The target is the organic solvent tolerance-like N-terminal domain-containing protein from Entotheonella, or possibly one domain of it.

Target sequence: MTFDRQTQTFLFQERVRVRRCDMTILCDRLRVFNDSAGQHVERLLFTGNVRMEQGARRVTAERAEYFDAEQKLILTGNPKAWDIEEQNELTGEEIVVFLEEDKMFVKQAHVRFHPRQQPSESP

Starting binder sequence: MKTLKELQTENIRVDEDGDIEMDFDDDMTEEEIEELFELRDKILEAMGREPGNLYIELSEDNYHLVPFGTPGIPFKEYLKKRKEQQ

Backbone model:
Amino acid sequence: MTFDRQTQTFLFQERVRVRRCDMTILCDRLRVFNDSAGQHVERLLFTGNVRMEQGARRVTAERAEYFDAEQKLILTGNPKAWDIEEQNELTGEEIVVFLEEDKMFVKQAHVRFHPRQQPSESP
Amino acid sequence: MKTLKELQTENIRVDEDGDIEMDFDDDMTEEEIEELFELRDKILEAMGREPGNLYIELSEDNYHLVPFGTPGIPFKEYLKKRKEQQ
């Protein structure tokens, strides 16, 4: 962990892990932005091999930005989401996860479904 | 009944691996999204596959991913169940 006095931010590097409730975010680099009083985290910037896990939901991206006031996470840089129990995937230009709600916003959504064969009536 | 080629559009198609790819424009209405999932079920039927097990819902200003479970259920059945919960 290093402190950047010019930006008043903390930098964490190498195999960073952040946990919040049932959510875990892994990345190469985390920058912490506190409010002007230095009392509370206002924003988190995750860069490099970002991976988010929440229940069965998985999201990967090159970059994620957490906003404390909105309780949201914005993922960019080839964001991809899937459910670990399913072989389907969602991609887009941007994925927004609302941490207090069970929903995501996806710009230019593309979904790939793996069709399953009907139960066997095979020879 | 339409052939598999006739069912495919710019927003829904079958790739070389047999996966169904769907594209959702940012300005689609809930009705347009529902119509696209109905079309997916027709494509799955034409391929001799199980109903889809994933759905995207529009909730106010946001889309979110909703699994139907495994195996999937027909989209019209999903919609009926969802409306009964409202």

All structures and effects described here are predictions from a structural model, and none has been verified by experiment.

## Mutant 1: R13K

The binder change R13K was predicted to be deleterious relative to the starting design. R13, on the first strand, had only grazed target H110, and the mutant could not be placed reliably on the target. So faint a contact did not explain the loss.

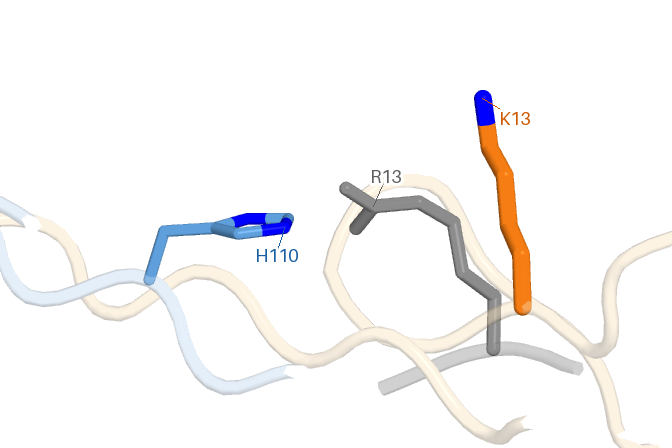
R13K beside target H110, with the old side chain gray, the new one orange and the target's residues blue. In every panel, a dashed line is a polar contact in that particular model; the text follows the consensus of the predictions, so the two can differ.

## Mutant 2: E21Y

With E21Y, the modelled interface deteriorated sharply. E21, on the binder's second strand, had rested against target H110 and formed a salt bridge with target R112. The mutant had no dependable pose, perhaps because tyrosine could not supply the negative charge that paired with the arginine.

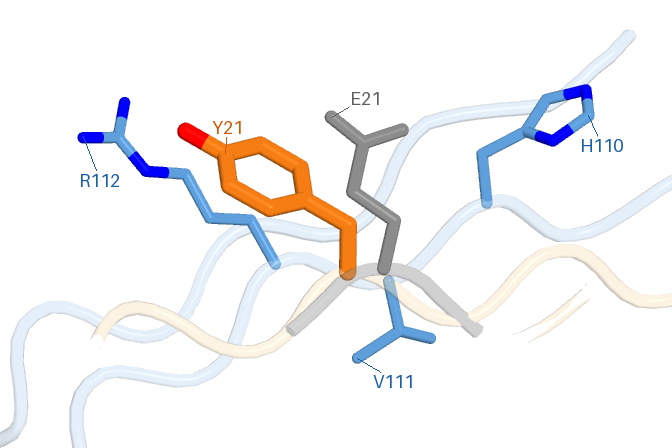
E21Y with target H110, V111 and R112.

## Mutant 3: T70K

T70K was predicted to be deleterious. The binder's loop threonine had made no lasting contact, whereas the lysine reached target E86. Although the charges were complementary, no salt bridge appeared, and the contacts left the decline unexplained.

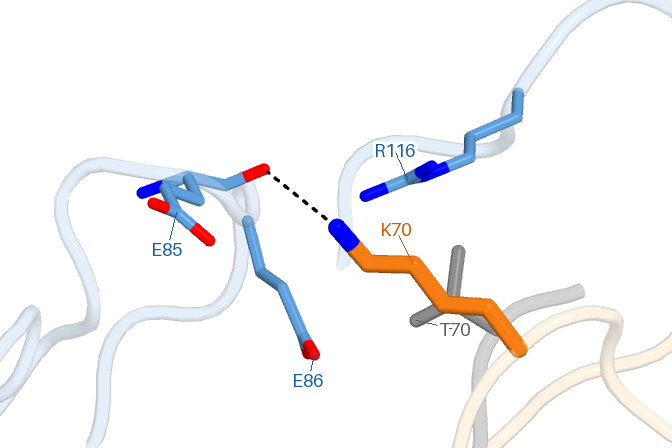
T70K near target E85, E86 and R116, with the old binder superimposed on the new pose.

## Mutant 4: I20V, D26E, L44F, L54I

The modelled interface deteriorated when I20V, D26E, L44F and L54I were combined. Binder I20 and L44 had both touched target P115, D26 had hydrogen-bonded to target Q108, and L54 had lain against target N88 and F113. Each change kept the general chemistry but altered size or branching. The pose became uncertain, and no single change could be blamed.

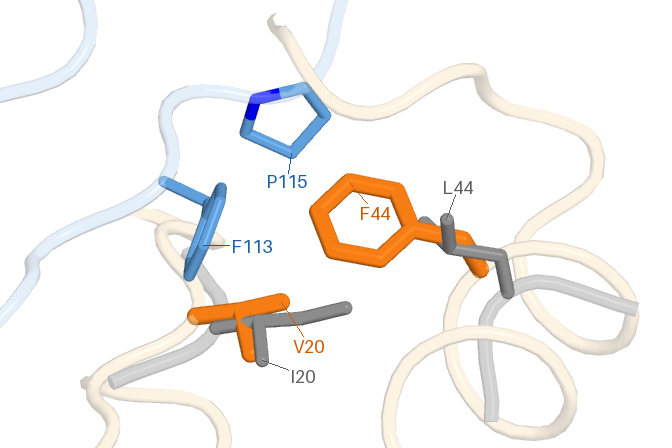
I20V and L44F with target F113 and P115.

## Mutant 5: D19H, R40N, G48Q, E50Y

Together, D19H, R40N, G48Q and E50Y were predicted to be strongly deleterious. Binder D19 had met target R112 and hydrogen-bonded to H114, while R40 and E50 had touched target F113 and Q118, respectively. G48 had no regular partner. No reliable complex emerged, and removing the acid beside target R112 was only one possible cause.

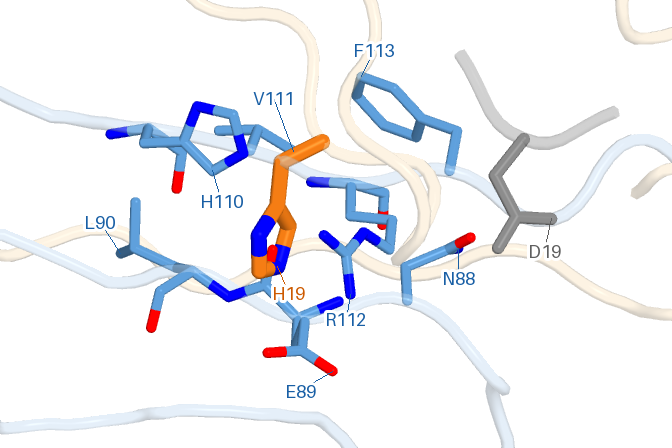
D19H near target H110, V111, R112 and F113, with the mutant superimposed on the earlier pose.

## Mutant 6: G48L

G48L alone made the modelled interface deteriorate severely. This glycine, in the loop after the binder's first helix, had no stable target contact to lose, yet the mutant's placement became uncertain. Glycine allows backbone angles that other residues disfavor, so it may have shaped the loop that carried binder R49 and E50 to the target.

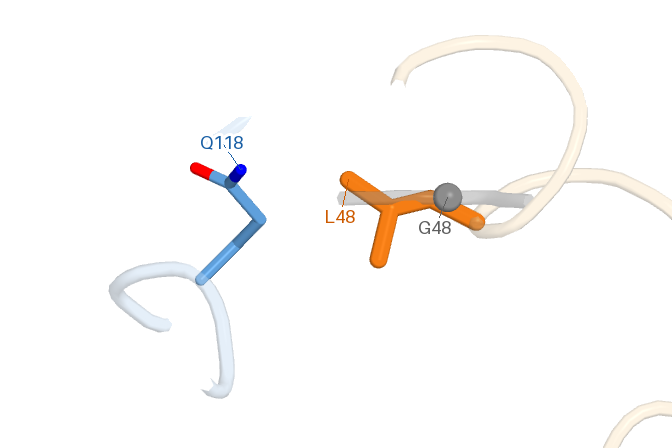
G48L near target Q118.

## Mutant 7: L54K

The prediction for L54K was deleterious. The binder's loop leucine had nestled against target N88 and F113, and the lysine mutant found no convincing pose. Bringing a charge against a partly hydrophobic surface probably carried a desolvation cost.

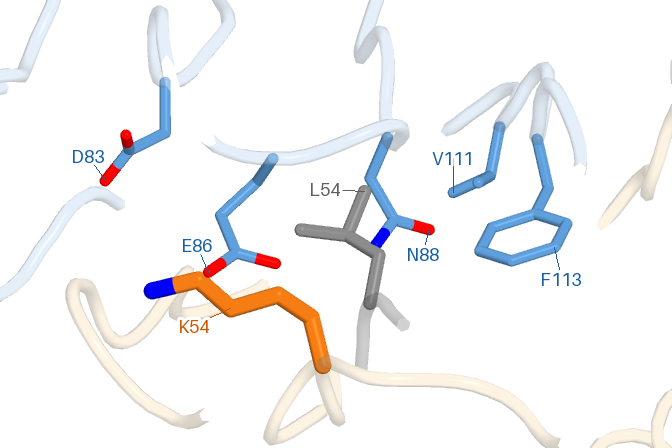
L54K among target D83, E86, N88, V111 and F113.

## Mutant 8: M22N

M22N was predicted to be highly deleterious. On the binder's second strand, M22 had paired its backbone with target V111 and laid its side chain against target F113. Asparagine could in principle keep the backbone bond, so the loss of a defined pose suggested a need for the long, nonpolar side chain.

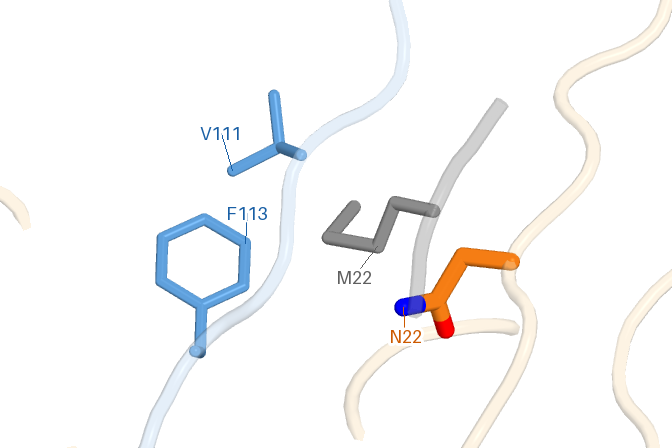
M22N with target V111 and F113, the mutant superimposed on the earlier pose.

## Mutant 9: E21N, L44Q, G48A, Y63E

Under E21N, L44Q, G48A and Y63E, the modelled interface deteriorated greatly. The binder gave up the acid paired with target R112, the leucine against target P115, its loop glycine, and a tyrosine that brushed target M104, F105 and V106. The pose was unreliable, echoing the single changes at binder positions 21 and 48, though the contributions could not be separated.

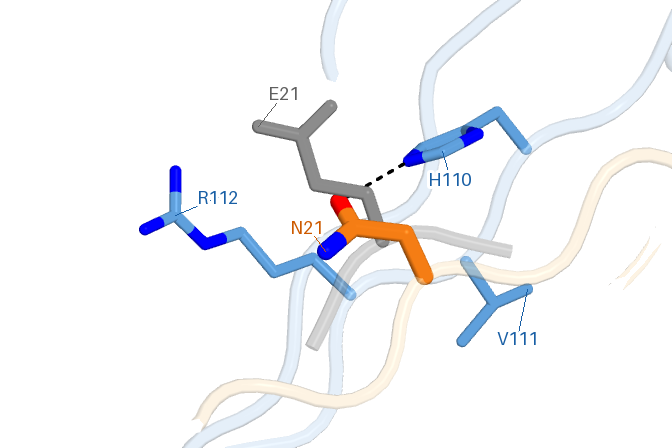
E21N with target H110, V111 and R112.

## Mutant 10: D26S

D26S was predicted to be beneficial. The binder's loop aspartate had touched target K107 and hydrogen-bonded to both the side chain and backbone of Q108; the serine mutant retained a backbone hydrogen bond to that glutamine.

Elsewhere, binder R49 gained hydrogen bonds to target Q117 and Q118, and binder Y63 reached target E94. The smaller, uncharged residue may have let the whole binder settle more favorably. This mutant became the best design so far.

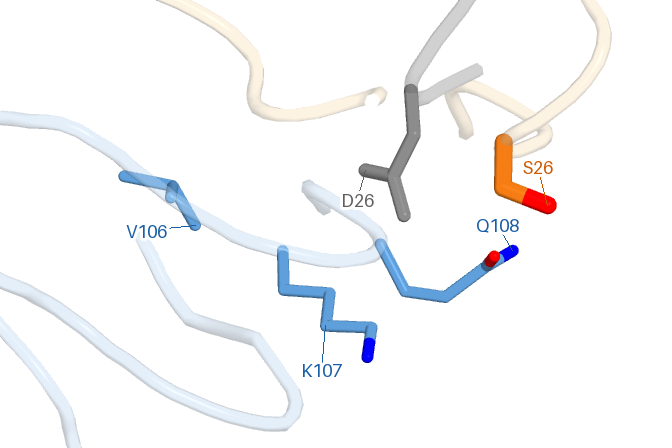
D26S with target V106, K107 and Q108.

## Mutant 11: L4I, R13W, D25P, R49K

The modelled interface improved with L4I, R13W, D25P and R49K, and all four were carried forward. Binder position 4 stayed out of contact, W13 lacked the arginine's faint touch on target H110, and P25 skimmed target Q108 as the aspartate had. K49 preserved the arginine's contacts along target P115 to Q118.

A few contacts elsewhere disappeared, including a hydrogen bond from binder N53 to target N88. The contacts therefore did not account for the gain, and no one change could be credited.

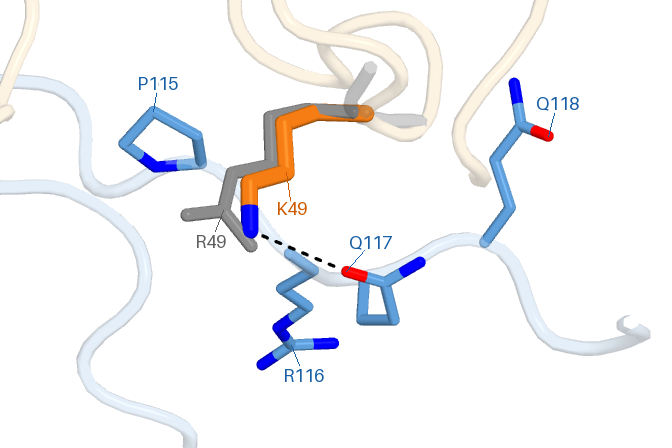
R49K with target P115, R116, Q117 and Q118.

## Mutant 12: F24H, L44V, Y63F

F24H, L44V and Y63F were jointly predicted to be very deleterious against the new best design so far. Binder F24 had covered target A109 and V111, L44 had met target F113 and P115, and Y63 had hydrogen-bonded to target E94. The mutant could not be positioned with confidence. A more polar ring, a shorter aliphatic side chain and a missing hydroxyl were all plausible causes.

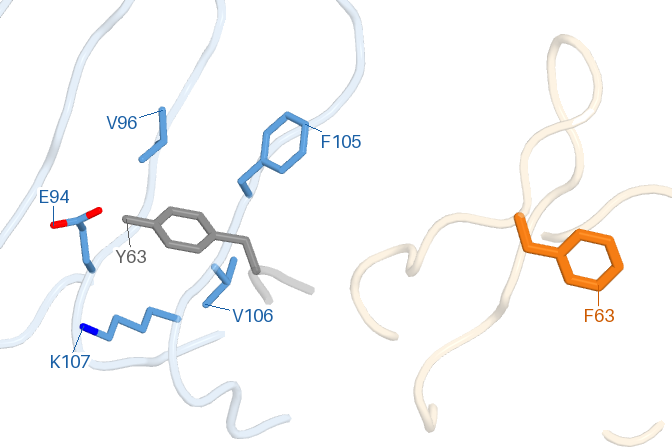
Y63F with target E94, V96, F105, V106 and K107, the mutant superimposed on the earlier pose.

## Mutant 13: S59G

S59G was predicted to be neutral and was not kept. Glycine lost the serine's contact from the binder's third strand to target F105, while binder N53 regained its bond to target N88 and binder V66 met target M104. The serine contact appeared dispensable.

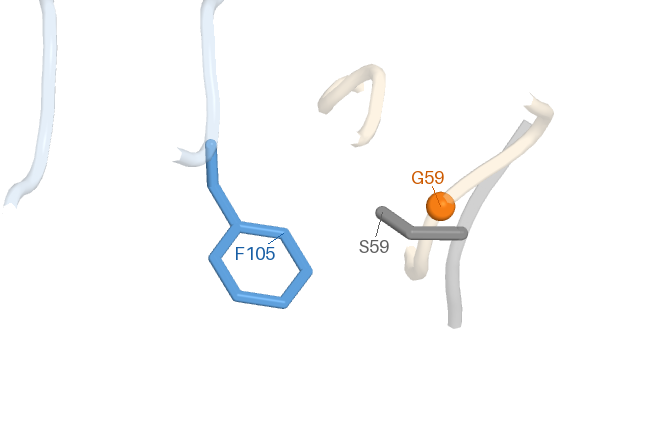
S59G beside target F105.

## Mutant 14: M22R, F24M, L44H, L65T

The combination of M22R, F24M, L44H and L65T caused a steep deterioration of the modelled interface. Binder M22 and F24 had paired with target V111 and A109, L44 had touched target F113 and P115, and L65 had lain against target K103 and F105. No trustworthy pose remained, possibly because several hydrophobic side chains had turned polar or charged at once.

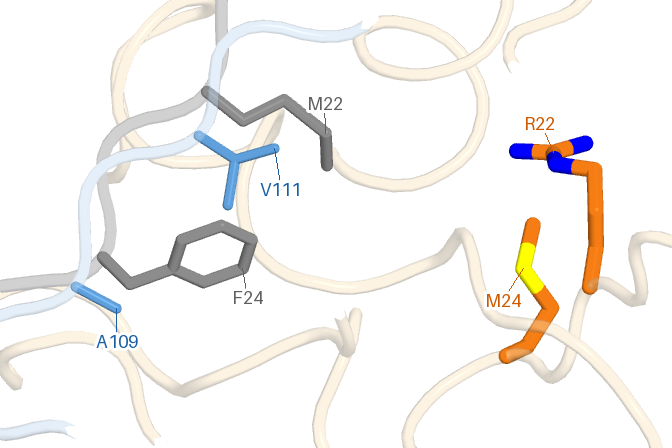
F24M and M22R with target A109 and V111, the mutant superimposed on the earlier pose.

## Mutant 15: F68E

F68E was predicted to be markedly deleterious. The binder's loop phenylalanine had leaned on target W82, D83 and M104, and the mutant's position was poorly defined. Glutamate removed a broad nonpolar surface and may also have been repelled by nearby target acids.

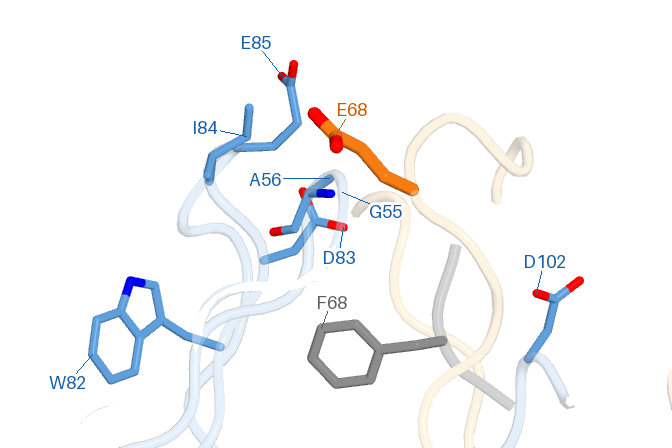
F68E near target W82, D83, E85 and D102, with the mutant superimposed on the earlier pose.

## Mutant 16: L65Q, G72N, F75Y

With L65Q, G72N and F75Y, the modelled interface improved, giving a new best design so far. On the binder's fourth strand, Q65 kept the leucine's contacts with target K103 and F105 and added a hydrogen bond to K103. N72 newly grazed target R116, and position 75 remained out of contact.

Binder N53 also bonded to target N88, and binder F68 reached target K103. The glutamine's amide offered a plausible explanation, but that change was never tested alone.

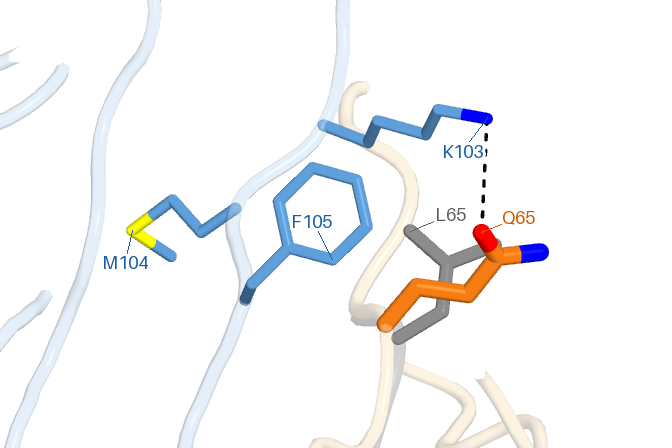
L65Q with target K103, M104 and F105.

## Mutant 17: L54I

L54I on its own was predicted to be neutral, so leucine stayed. Both side chains touched target N88 and V111. Taken with the lysine mutant, this suggested that nonpolar character mattered more here than exact branching.

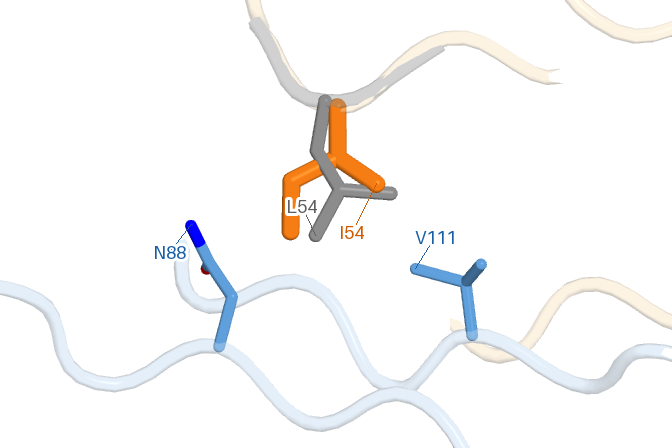
L54I with target N88 and V111.

## Mutant 18: R40Y, A46L, Q65F, F68T

R40Y, A46L, Q65F and F68T together were predicted to be deleterious. Binder Y40 still met target F113, and position 46 remained out of contact. F65 kept its neighbors but lost the hydrogen bond to target K103. T68 bonded to the backbone of target D102 but gave up the ring's contacts with R57, K103 and M104. Either loss could have contributed.

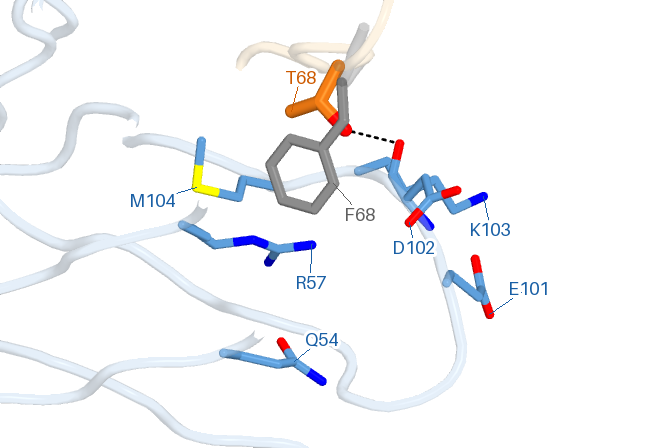
F68T among target R57, D102, K103 and M104.

## The final design and its interface

Mutant 16 was the best design overall, with a confidently modelled interface predicted to be far better than the starting one. It carried L4I, R13W, D25P, D26S, R49K, L65Q, G72N and F75Y.

Final binder sequence: MKTIKELQTENIWVDEDGDIEMDFPSDMTEEEIEELFELRDKILEAMGKEPGNLYIELSEDNYHQVPFGTPNIPYKEYLKKRKEQQ

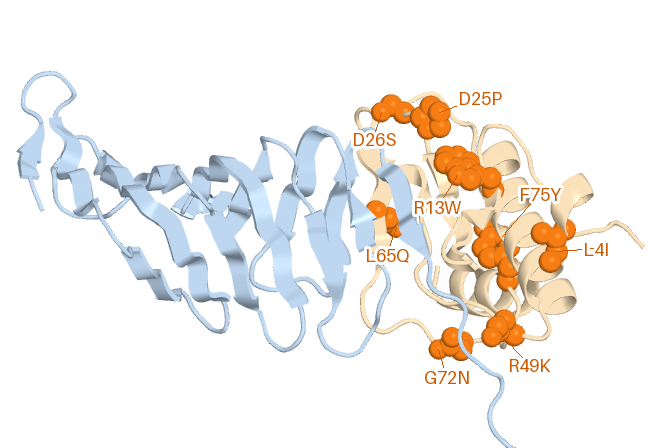
The final complex, with the target pale blue, the binder pale orange and the changed side chains as orange spheres.

The predictions favored backbone pairing along two stretches of the target. Binder I20, M22 and F24 paired with target F113, V111 and A109, while binder H64, V66 and F68 paired with target V106, M104 and D102.

Around this framework, they favored nonpolar side chains at binder positions 20, 22, 24, 44 and 54, near target A109, V111, F113 and P115, and a large hydrophobic ring at 68. The preferred polar residues were acids at 19 and 21 facing target R112 and serine at 26 beside target Q108. Tyrosine at 63 and glutamine at 65 bonded to target E94 and K103, although evidence for these, as for positions 19, 20, 24 and 44, came only from combined changes.

The predictions argued against losing the acid at binder position 21, putting polar or charged residues at 22, 54 or 68, and replacing G48, even though it made no lasting contact with the target.